Client: The target is single-stranded DNA-binding protein from Micrococcales: MTNGVTITVVGWAATDPREVVGEGVPFTSFRVASTPRRYDARAGAWQDGRTEWFTVKAFRDTAVNVAGSVRKGDPVVVHGRLRTEEWDTESGPRTGLVVDAGAVGHDLSRGTAVFTRRTHATAEAPADTGAVTS

The starting minibinder is: DLDSAFIKLLKSGDNPKAIYKFFKKLIKEGKKAIKSGKREKLREMINFIENFIEDFIEDEPKMRKEAEKLLKELKKAL

Modelled complex:
């Protein structure tokens, strides 16, 4: 049994992912806001619950694919490991929720998406895929 | 409500007019929460404003200063 917390968050991208730049291990992050629905037995109806906010972080191939795919306002599903982070603000230290993403996808209950397979050949063989004679 | 309006803002992308419109609603709701004195509304508004500052107006000094002022008032009222 592995220690730690695994979470699945369904929500909306609140920011664009950070651009994947430079050398080294690819990295991206973006914010997700989730507004769950809750059954209110007193009202006999489903109502909006409180919006929860997450920082989603991704590395390597996942980072590249997320940065090329997810945009602010997109409906998303994120699965990964949950941890807390603390940082300083003008009002004192804050604690926030971070998901180290194992998987990120668009939430197809809210729309459609076009999937493009990323292959090793596409990344390593540009001459084969469309070098245009000049 | 505030949560529904926020979802609409997210769908608009990087629209400065939509951000400002939502900001005005956020300020109004925060002041309303102070007048109500209800702890749950105060906590809700504090959480929303903290995240909104970070994600939407960190680089907007006038809006950020106004939001931070309201945030201090909310925390004092809590």
């Amino acid at each position: 049994m592995t220690n730690g917390v695994t979470i699945t968050v369904v929500g909306w991208a609140a920011t664009d992912p950070r651009e994947v730049v430079g050398e080294g291990v690819p990295f991206t992050s973006f914010r997700v806001a989730s507004t769950p629905r809750r059954y209110d037995a007193r009202a006999g109806a489903w109502q909006d619950g409180r919006t929860e906010w997450f920082t989603v972080k991704a590395f390597r191939d996942t980072a590249v694919n997320v940065a090329g795919s997810v945009r602010k306002g997109d409906p998303v599903v994120v699965h990964g490991r949950l941890r807390t982070e603390e940082w300083d603000t003008e009002s004192g230290p804050r604690t926030g929720l971070v998901v180290d993403a194992g998987a990120v996808g668009h939430d197809l209950s809210r729309g459609t998406a076009v999937f493009t397979r990323r292959t090793h050949a596409t990344a390593e063989a540009p001459a084969d895929t469309g070098a245009v004679t000049s | 409500d505030l949560d529904s309006a926020f979802i609409k803002l997210l769908k608009s992308g990087d629209n400065p007019k939509a951000i400002y419109k939502f900001f005005k609603k956020l300020i109004k709701e925060g002041k309303k929460a102070i007048k109500s004195g209800k702890r749950e509304k105060l906590r809700e508004m504090i959480n929303f404003i903290e995240n909104f500052i970070e994600d939407f107006i960190e680089d907007e000094p006038k809006m950020r200063k106004e939001a931070e002022k309201l945030l201090k008032e909310l925390k004092k009222a809590l």

Consultant: Every structure and outcome here is a model's prediction of the interface, with nothing measured in a lab.

Client: The first trial makes Asp3Gln and Ile7Tyr in the binder. Both original residues rest against target Thr35, and Asp3 also hydrogen-bonds to target Thr51. What happens?

Consultant: The modelled interface deteriorates. Gln3 keeps the Thr35 contact without the hydrogen bond, Tyr7 lies against target Trp12 instead, and binder Ser4 loses its hydrogen bond to target Asp48. The larger side chains may seat the first helix less well. The starting design remains the baseline.

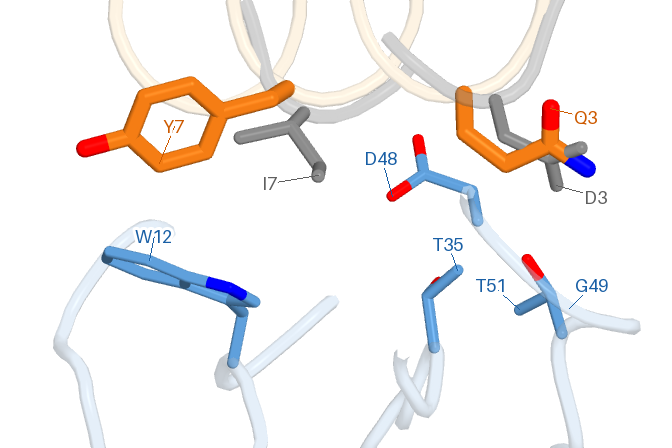
Asp3Gln and Ile7Tyr near target Trp12, Thr35, Asp48 and Thr51, with old side chains gray, new ones orange and target residues blue. The close-ups each come from a single predicted structure, whose polar contacts are dashed; some don't hold up in repeat predictions, and the text doesn't count them.

Client: What about Asp1Thr with Asp55Asn? Asp1 sits near the like charge of target Asp48. Asp55, in the third helix, lies against target Thr15, Arg31 and Trp53 and forms a salt bridge with that arginine.

Consultant: That is a predicted loss. Thr1 only grazes Asp48, and Asn55 retains just Thr15. Giving up the salt bridge probably costs more than easing the repulsion returns.

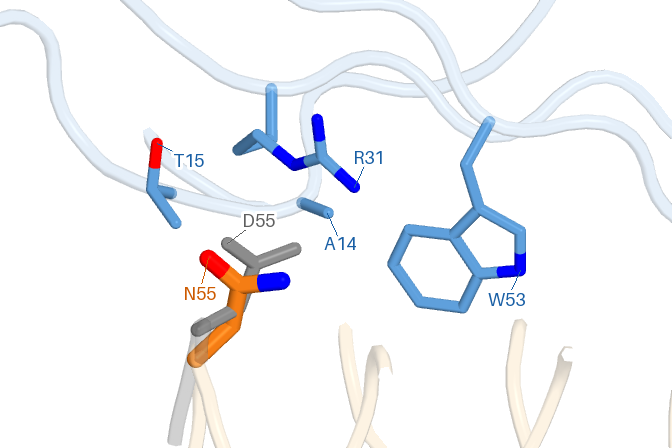
Asp55Asn beside target Thr15, Arg31 and Trp53.

Client: Suppose Asp55Asn comes with Asn51Glu. Asn51 hydrogen-bonds to target Arg31 and Arg94 and leans on target Trp53.

Consultant: The interface deteriorates in the model. Glu51 stays on Trp53 and forms salt bridges with both arginines, while Asn55 again keeps only Thr15. Apparently an acid at 51 cannot stand in for the one at 55.

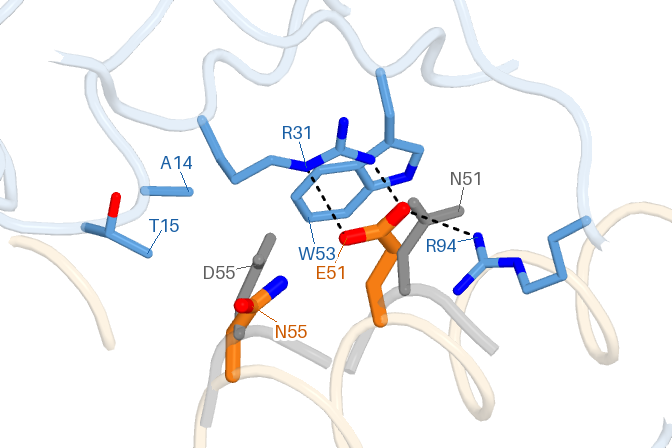
Asn51Glu and Asp55Asn with target Thr15, Arg31, Trp53 and Arg94.

Client: And Lys11Arg with Lys75Arg? Lys11 lies on target Trp12, while Lys75, in the fourth helix, brushes target Ser91.

Consultant: The prediction is essentially unchanged, so neither is kept. Both arginines preserve the charge and the old contacts, though Arg11 also nears the like charge of target Arg110.

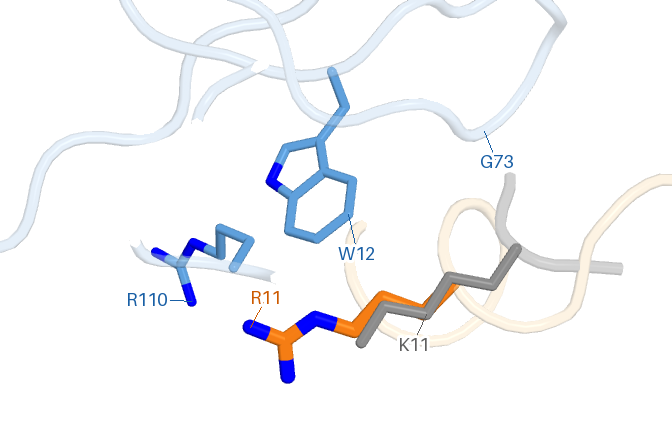
Lys11Arg near target Trp12, Gly73 and Arg110.

Client: The next trial combines Asn51Gln, at the contact with target Arg31, Arg94 and Trp53, and Phe56Trp, where the ring rests on target Lys72.

Consultant: It gives a predicted loss. Gln51 holds Arg31 and Trp53 but drops the hydrogen bond to Arg94. Trp56 still meets Lys72, and binder Glu40 picks up target Arg50. The longer amide may fit less neatly, though the bigger ring could also be responsible.

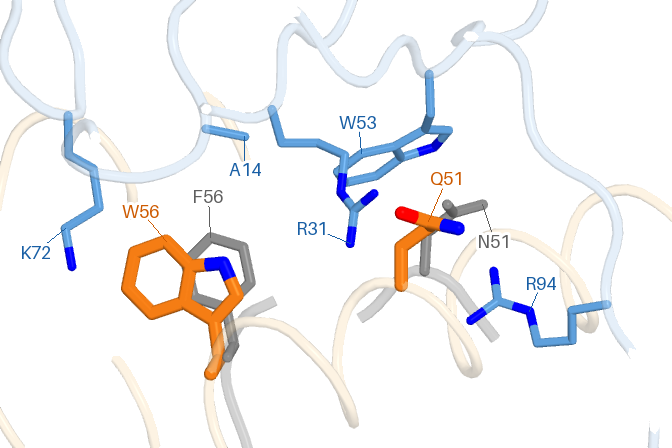
Asn51Gln and Phe56Trp with target Arg31, Trp53, Lys72 and Arg94.

Client: How does Asp3Ala fare with Lys75Arg? Asp3 has its contacts with target Thr35 and Thr51, and Lys75 its faint one with target Ser91.

Consultant: The modelled interface improves, and this becomes the baseline. Ala3 nestles against target Thr35 and Asp48, while Arg75 still only skims Ser91. Binder Asn47 gains a hydrogen bond to the backbone of target Thr51, and binder Phe48 settles against that threonine. A small, uncharged residue near Asp48 plausibly allows a closer approach, although alanine is not tested alone.

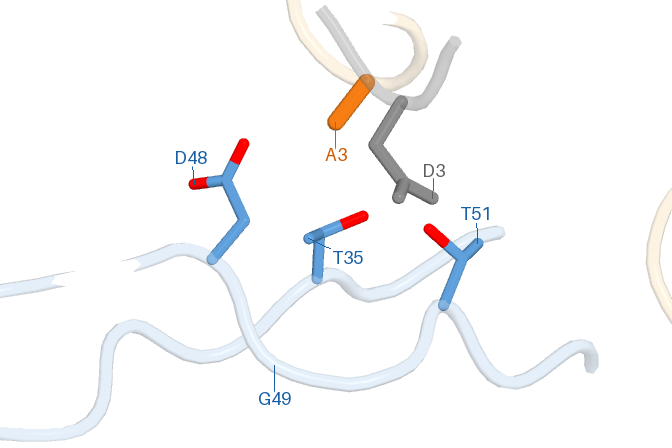
Asp3Ala among target Thr35, Asp48 and Thr51.

Client: From there, what of Glu54Asp and Leu71Ile? In this baseline, Glu54 forms salt bridges with target Arg31 and Arg94. Leu71 has no lasting contact with the target.

Consultant: A predicted gain follows, and both are carried forward. Asp54 pairs only with Arg94, and Ile71 stays off the target. The contacts do not explain the gain, which could come from either mutation.

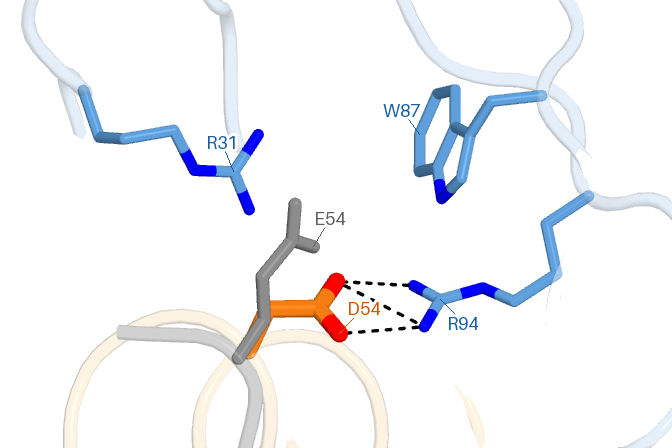
Glu54Asp near target Arg31, Trp87 and Arg94.

Client: Now take Leu10Phe and Asp54His. Leu10 currently sits against target Ala14 and Lys72, and Asp54 has its salt bridge to target Arg94.

Consultant: The modelled interface deteriorates sharply. Phe10 spreads over target Trp12, Ala14 and Ala33, while His54 loses the bridge and scarcely reaches target Arg31. Binder Ser4 gains hydrogen bonding to target Asp48 and binder Phe6 meets Ala33, but binder Ala3 leaves target Thr35. The ring may displace the first helix, compounding the lost charge pair.

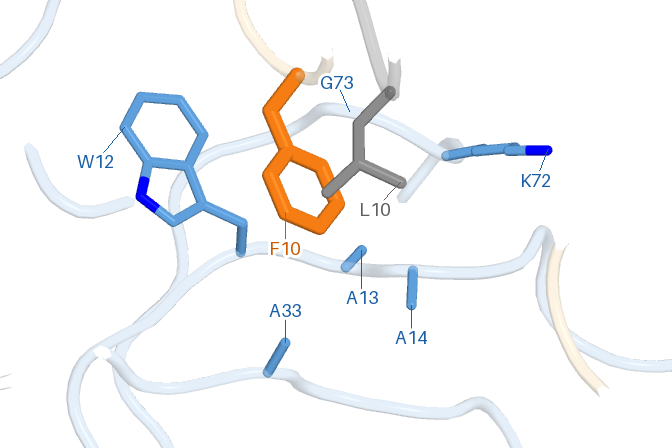
Leu10Phe with target Trp12, Ala14, Ala33 and Lys72.

Client: What if Leu10Tyr, at that same spot by target Ala14 and Lys72, accompanies Ile7Ala? Ile7 now rests on target Trp12.

Consultant: The predicted loss is large. Ala7 makes no stable contact, and Tyr10 lies on target Ala14 and Ala33. Binder Asp55 stops packing against target Arg31 and gains a backbone hydrogen bond with Lys72, while binder Arg75 settles on target Serr91. Shrinking one side chain and enlarging its neighbor probably shifts the whole fit.

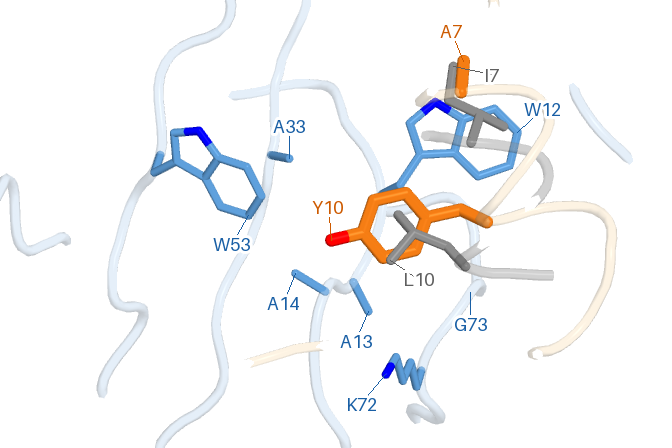
Ile7Ala and Leu10Tyr with target Trp12, Ala14, Ala33 and Lys72.

Client: Consider Arg43Lys and Glu50Asp. Binder Arg43 grazes target Arg50, and binder Glu50 lies along target Arg94.

Consultant: Here the model shows a loss. Lys43 has no consistent partner, and Asp50 still touches Arg94. A shorter side chain may cover the arginine less well, but the contacts leave the cause uncertain.

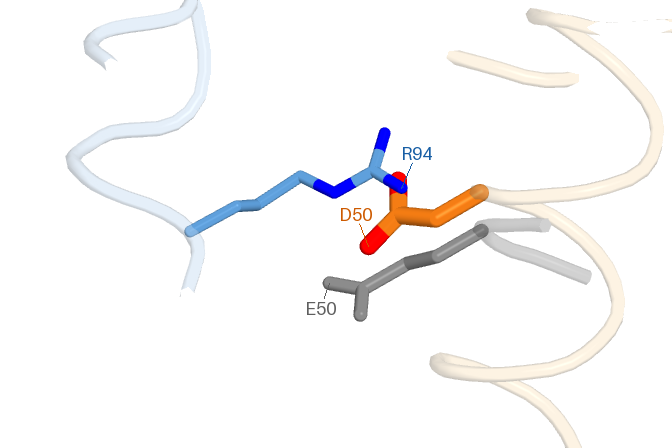
Glu50Asp beside target Arg94.

Client: How about Ser4Gly and Asn51Ile? Ser4 is now only just in reach of target Asp48, while Asn51 hydrogen-bonds to target Arg31 and rests on target Trp53.

Consultant: The result is a large predicted loss, with no reliable placement of the binder from which to read contacts. Isoleucine's side chain cannot hydrogen-bond, and glycine tends to loosen helices, so either could contribute.

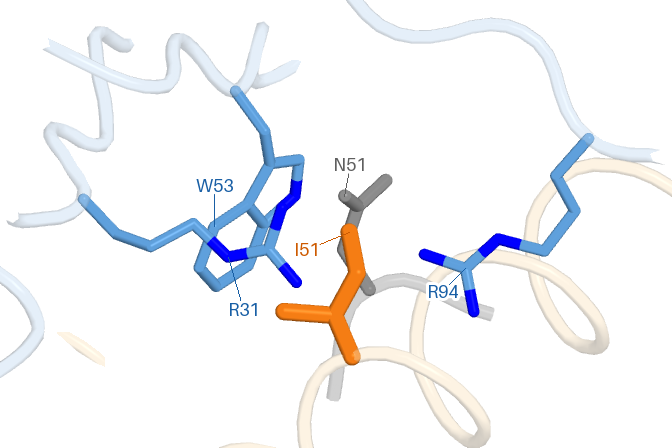
Asn51Ile at the site of target Arg31, Trp53 and Arg94.

Client: And Asn51Ile with Asp54Phe, which replaces the salt bridge partner of target Arg94?

Consultant: The modelled interface deteriorates severely, and the binder's position is again uncertain. Both mutations put hydrophobic groups where polar ones met the target's arginines. The shared isoleucine is a suspect, though it is never tested alone.

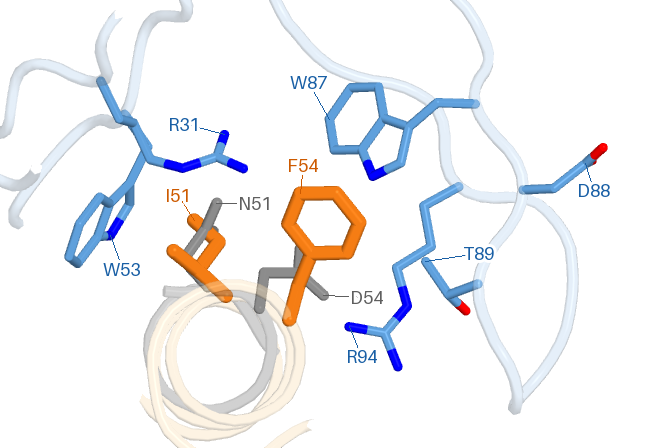
Asn51Ile and Asp54Phe at the site of target Arg31, Trp53, Trp87 and Arg94.

Client: What do Lys11Leu and Glu50Trp do? The old side chains lie on target Trp12 and Arg94, respectively.

Consultant: They leave the prediction about level, and the baseline stands. Leu11 shifts to target Gly73, while Trp50 covers Arg94 and reaches target Ser91. Neither position seems to require a charge, unless opposing effects cancel.

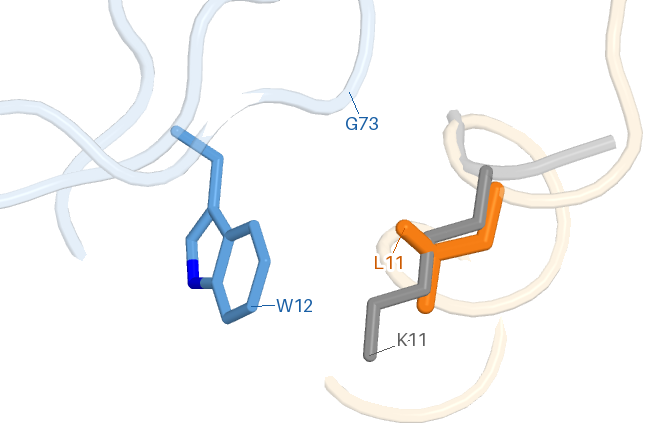
Lys11Leu near target Trp12 and Gly73.

Client: Take Asp55Asn with Phe56Gly. Asp55 touches target Thr15 and forms its salt bridge with target Arg31. Phe56 now just brushes target Ala14 and Lys72.

Consultant: The modelled interface deteriorates. Asn55 keeps both neighbors, but the salt bridge becomes a hydrogen bond, and Gly56 has no lasting contact. Every trial with Asn55 loses ground, which suggests the charge matters, though glycine may also weaken the helix.

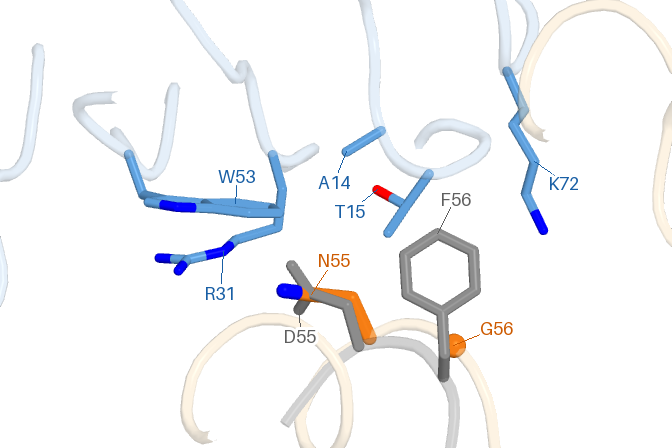
Asp55Asn and Phe56Gly with target Ala14, Thr15, Arg31 and Lys72.

Client: What about Asp1Ser with Glu50Met? Asp1 still sits close to target Asp48, and Glu50 against target Arg94.

Consultant: This brings a predicted gain and a new baseline. Ser1 hydrogen-bonds to Asp48, replacing a repulsion with an attraction. Met50 stays on Arg94, where a flexible nonpolar chain may suit the arginine's hydrocarbon stem. Their separate shares are unknown.

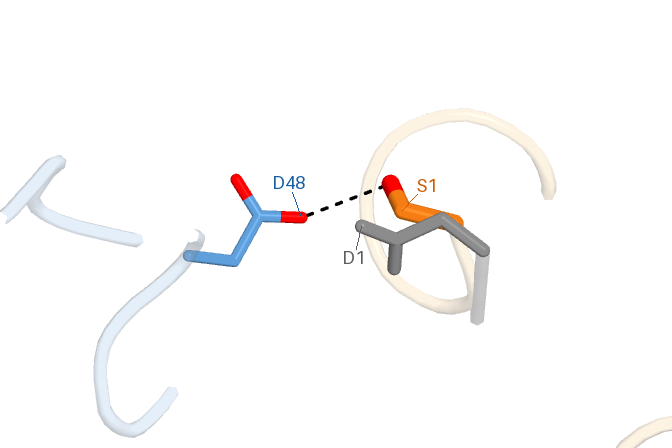
Asp1Ser beside target Asp48.

Client: Next are Lys11Arg and Lys72Arg. Lys11 rests on target Trp12, and the binder's own Lys72 has no regular contact with the target.

Consultant: The model sees little difference, so the baseline holds. Arg11 lies on Trp12 and binder Arg72 stays clear of the target, as might be expected of such conservative swaps.

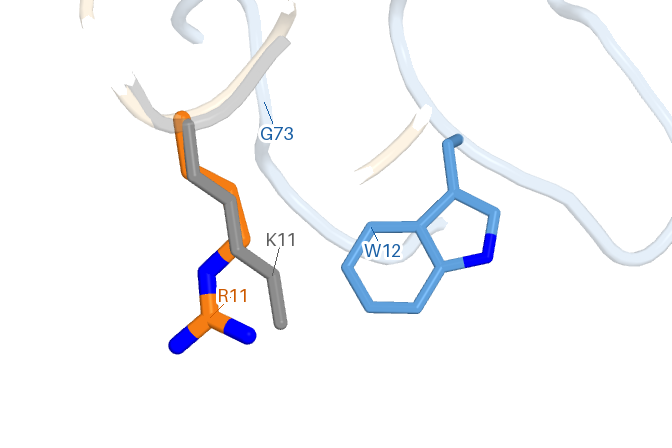
Lys11Arg alongside target Trp12 and Gly73.

Client: And Leu10Trp with Lys11Asn? Leu10 meets target Ala14 and Lys72, and Lys11 meets target Trp12.

Consultant: A large predicted loss results. Trp10 extends across target Trp12, Ala13, Ala14, Ala33 and Gly73, while Asn11 loses contact. Binder Phe56 gains packing on target Lys72, but binder Ala3 leaves target Thr35 and binder Ile7 leaves Trp12. As with the other aromatics at 10, the ring seems to gain contact at the expense of the surrounding fit.

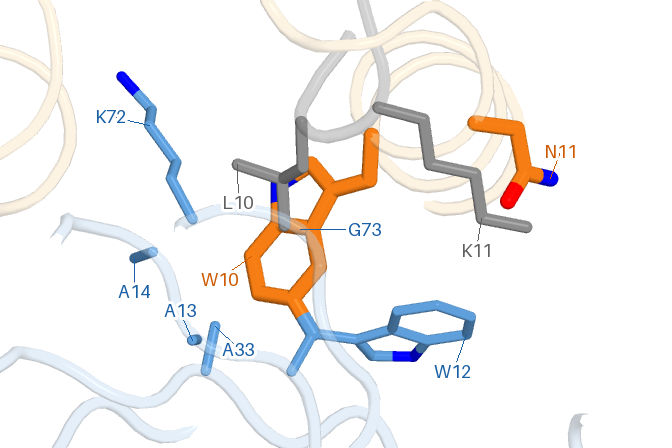
Leu10Trp and Lys11Asn with target Trp12, Ala13, Ala14, Ala33 and Gly73.

Client: What happens with Lys11Arg, over target Trp12, and Asp55Ser, at the contact with target Thr15 and the salt bridge to target Arg31?

Consultant: The interface deteriorates greatly in the model. Arg11 keeps Trp12 and adds a hydrogen bond to the backbone of target Gly73, but Ser55 only skims target Ala14, Thr15, Arg31 and Trp53. Since the other Lys11Arg trials show little change, the short, uncharged serine is the likelier cause.

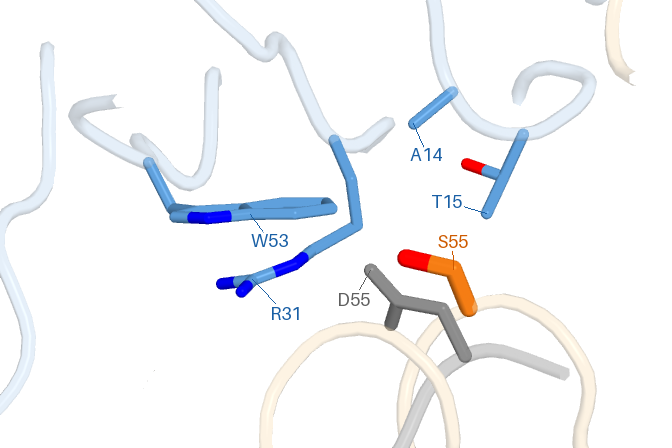
Asp55Ser near target Ala14, Thr15, Arg31 and Trp53.

Client: Which design comes out best overall?

Consultant: The one carrying Asp1Ser, Asp3Ala, Glu50Met, Glu54Asp, Leu71Ile and Lys75Arg. It shows a large predicted gain over the start, and its interface is modelled with confidence.

Its sequence is: SLASAFIKLLKSGDNPKAIYKFFKKLIKEGKKAIKSGKREKLREMINFIMNFIDDFIEDEPKMRKEAEKLIKELRKAL

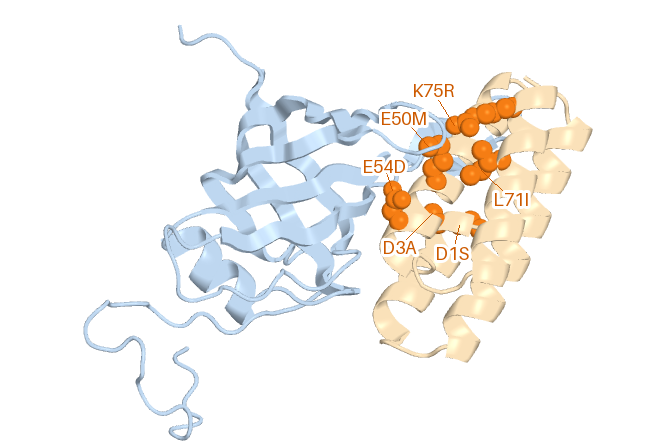
The final complex, with the target pale blue, the binder pale orange and side chains that differ from the start as orange spheres.

Client: So what does this target want from a binder?

Consultant: The predictions favor a polar third helix facing the target's arginines: Asp55 paired with Arg31, Asp54 with Arg94, and Asn51 hydrogen-bonded to Arg31. Binder Phe6, Phe48 and Asn51 gather on target Trp53, while binder Asn47 bonds to the backbone of target Thr51. Position 50 appears to suit a long side chain, charged or not, against Arg94.

At the binder's other contact patch, they favor small, uncharged residues at 1 and 3 near target Asp48 and Thr35, Ile7 on target Trp12, and Leu10 by target Ala14 and Lys72. Binder Asp14 also pairs with that lysine. Position 11 seems to accept lysine, arginine or leucine.

The changes to avoid, bearing in mind that each is seen alongside another mutation, are aromatic rings at 10, removal of the acid at 54 or 55, and replacement of Asn51, especially by isoleucine.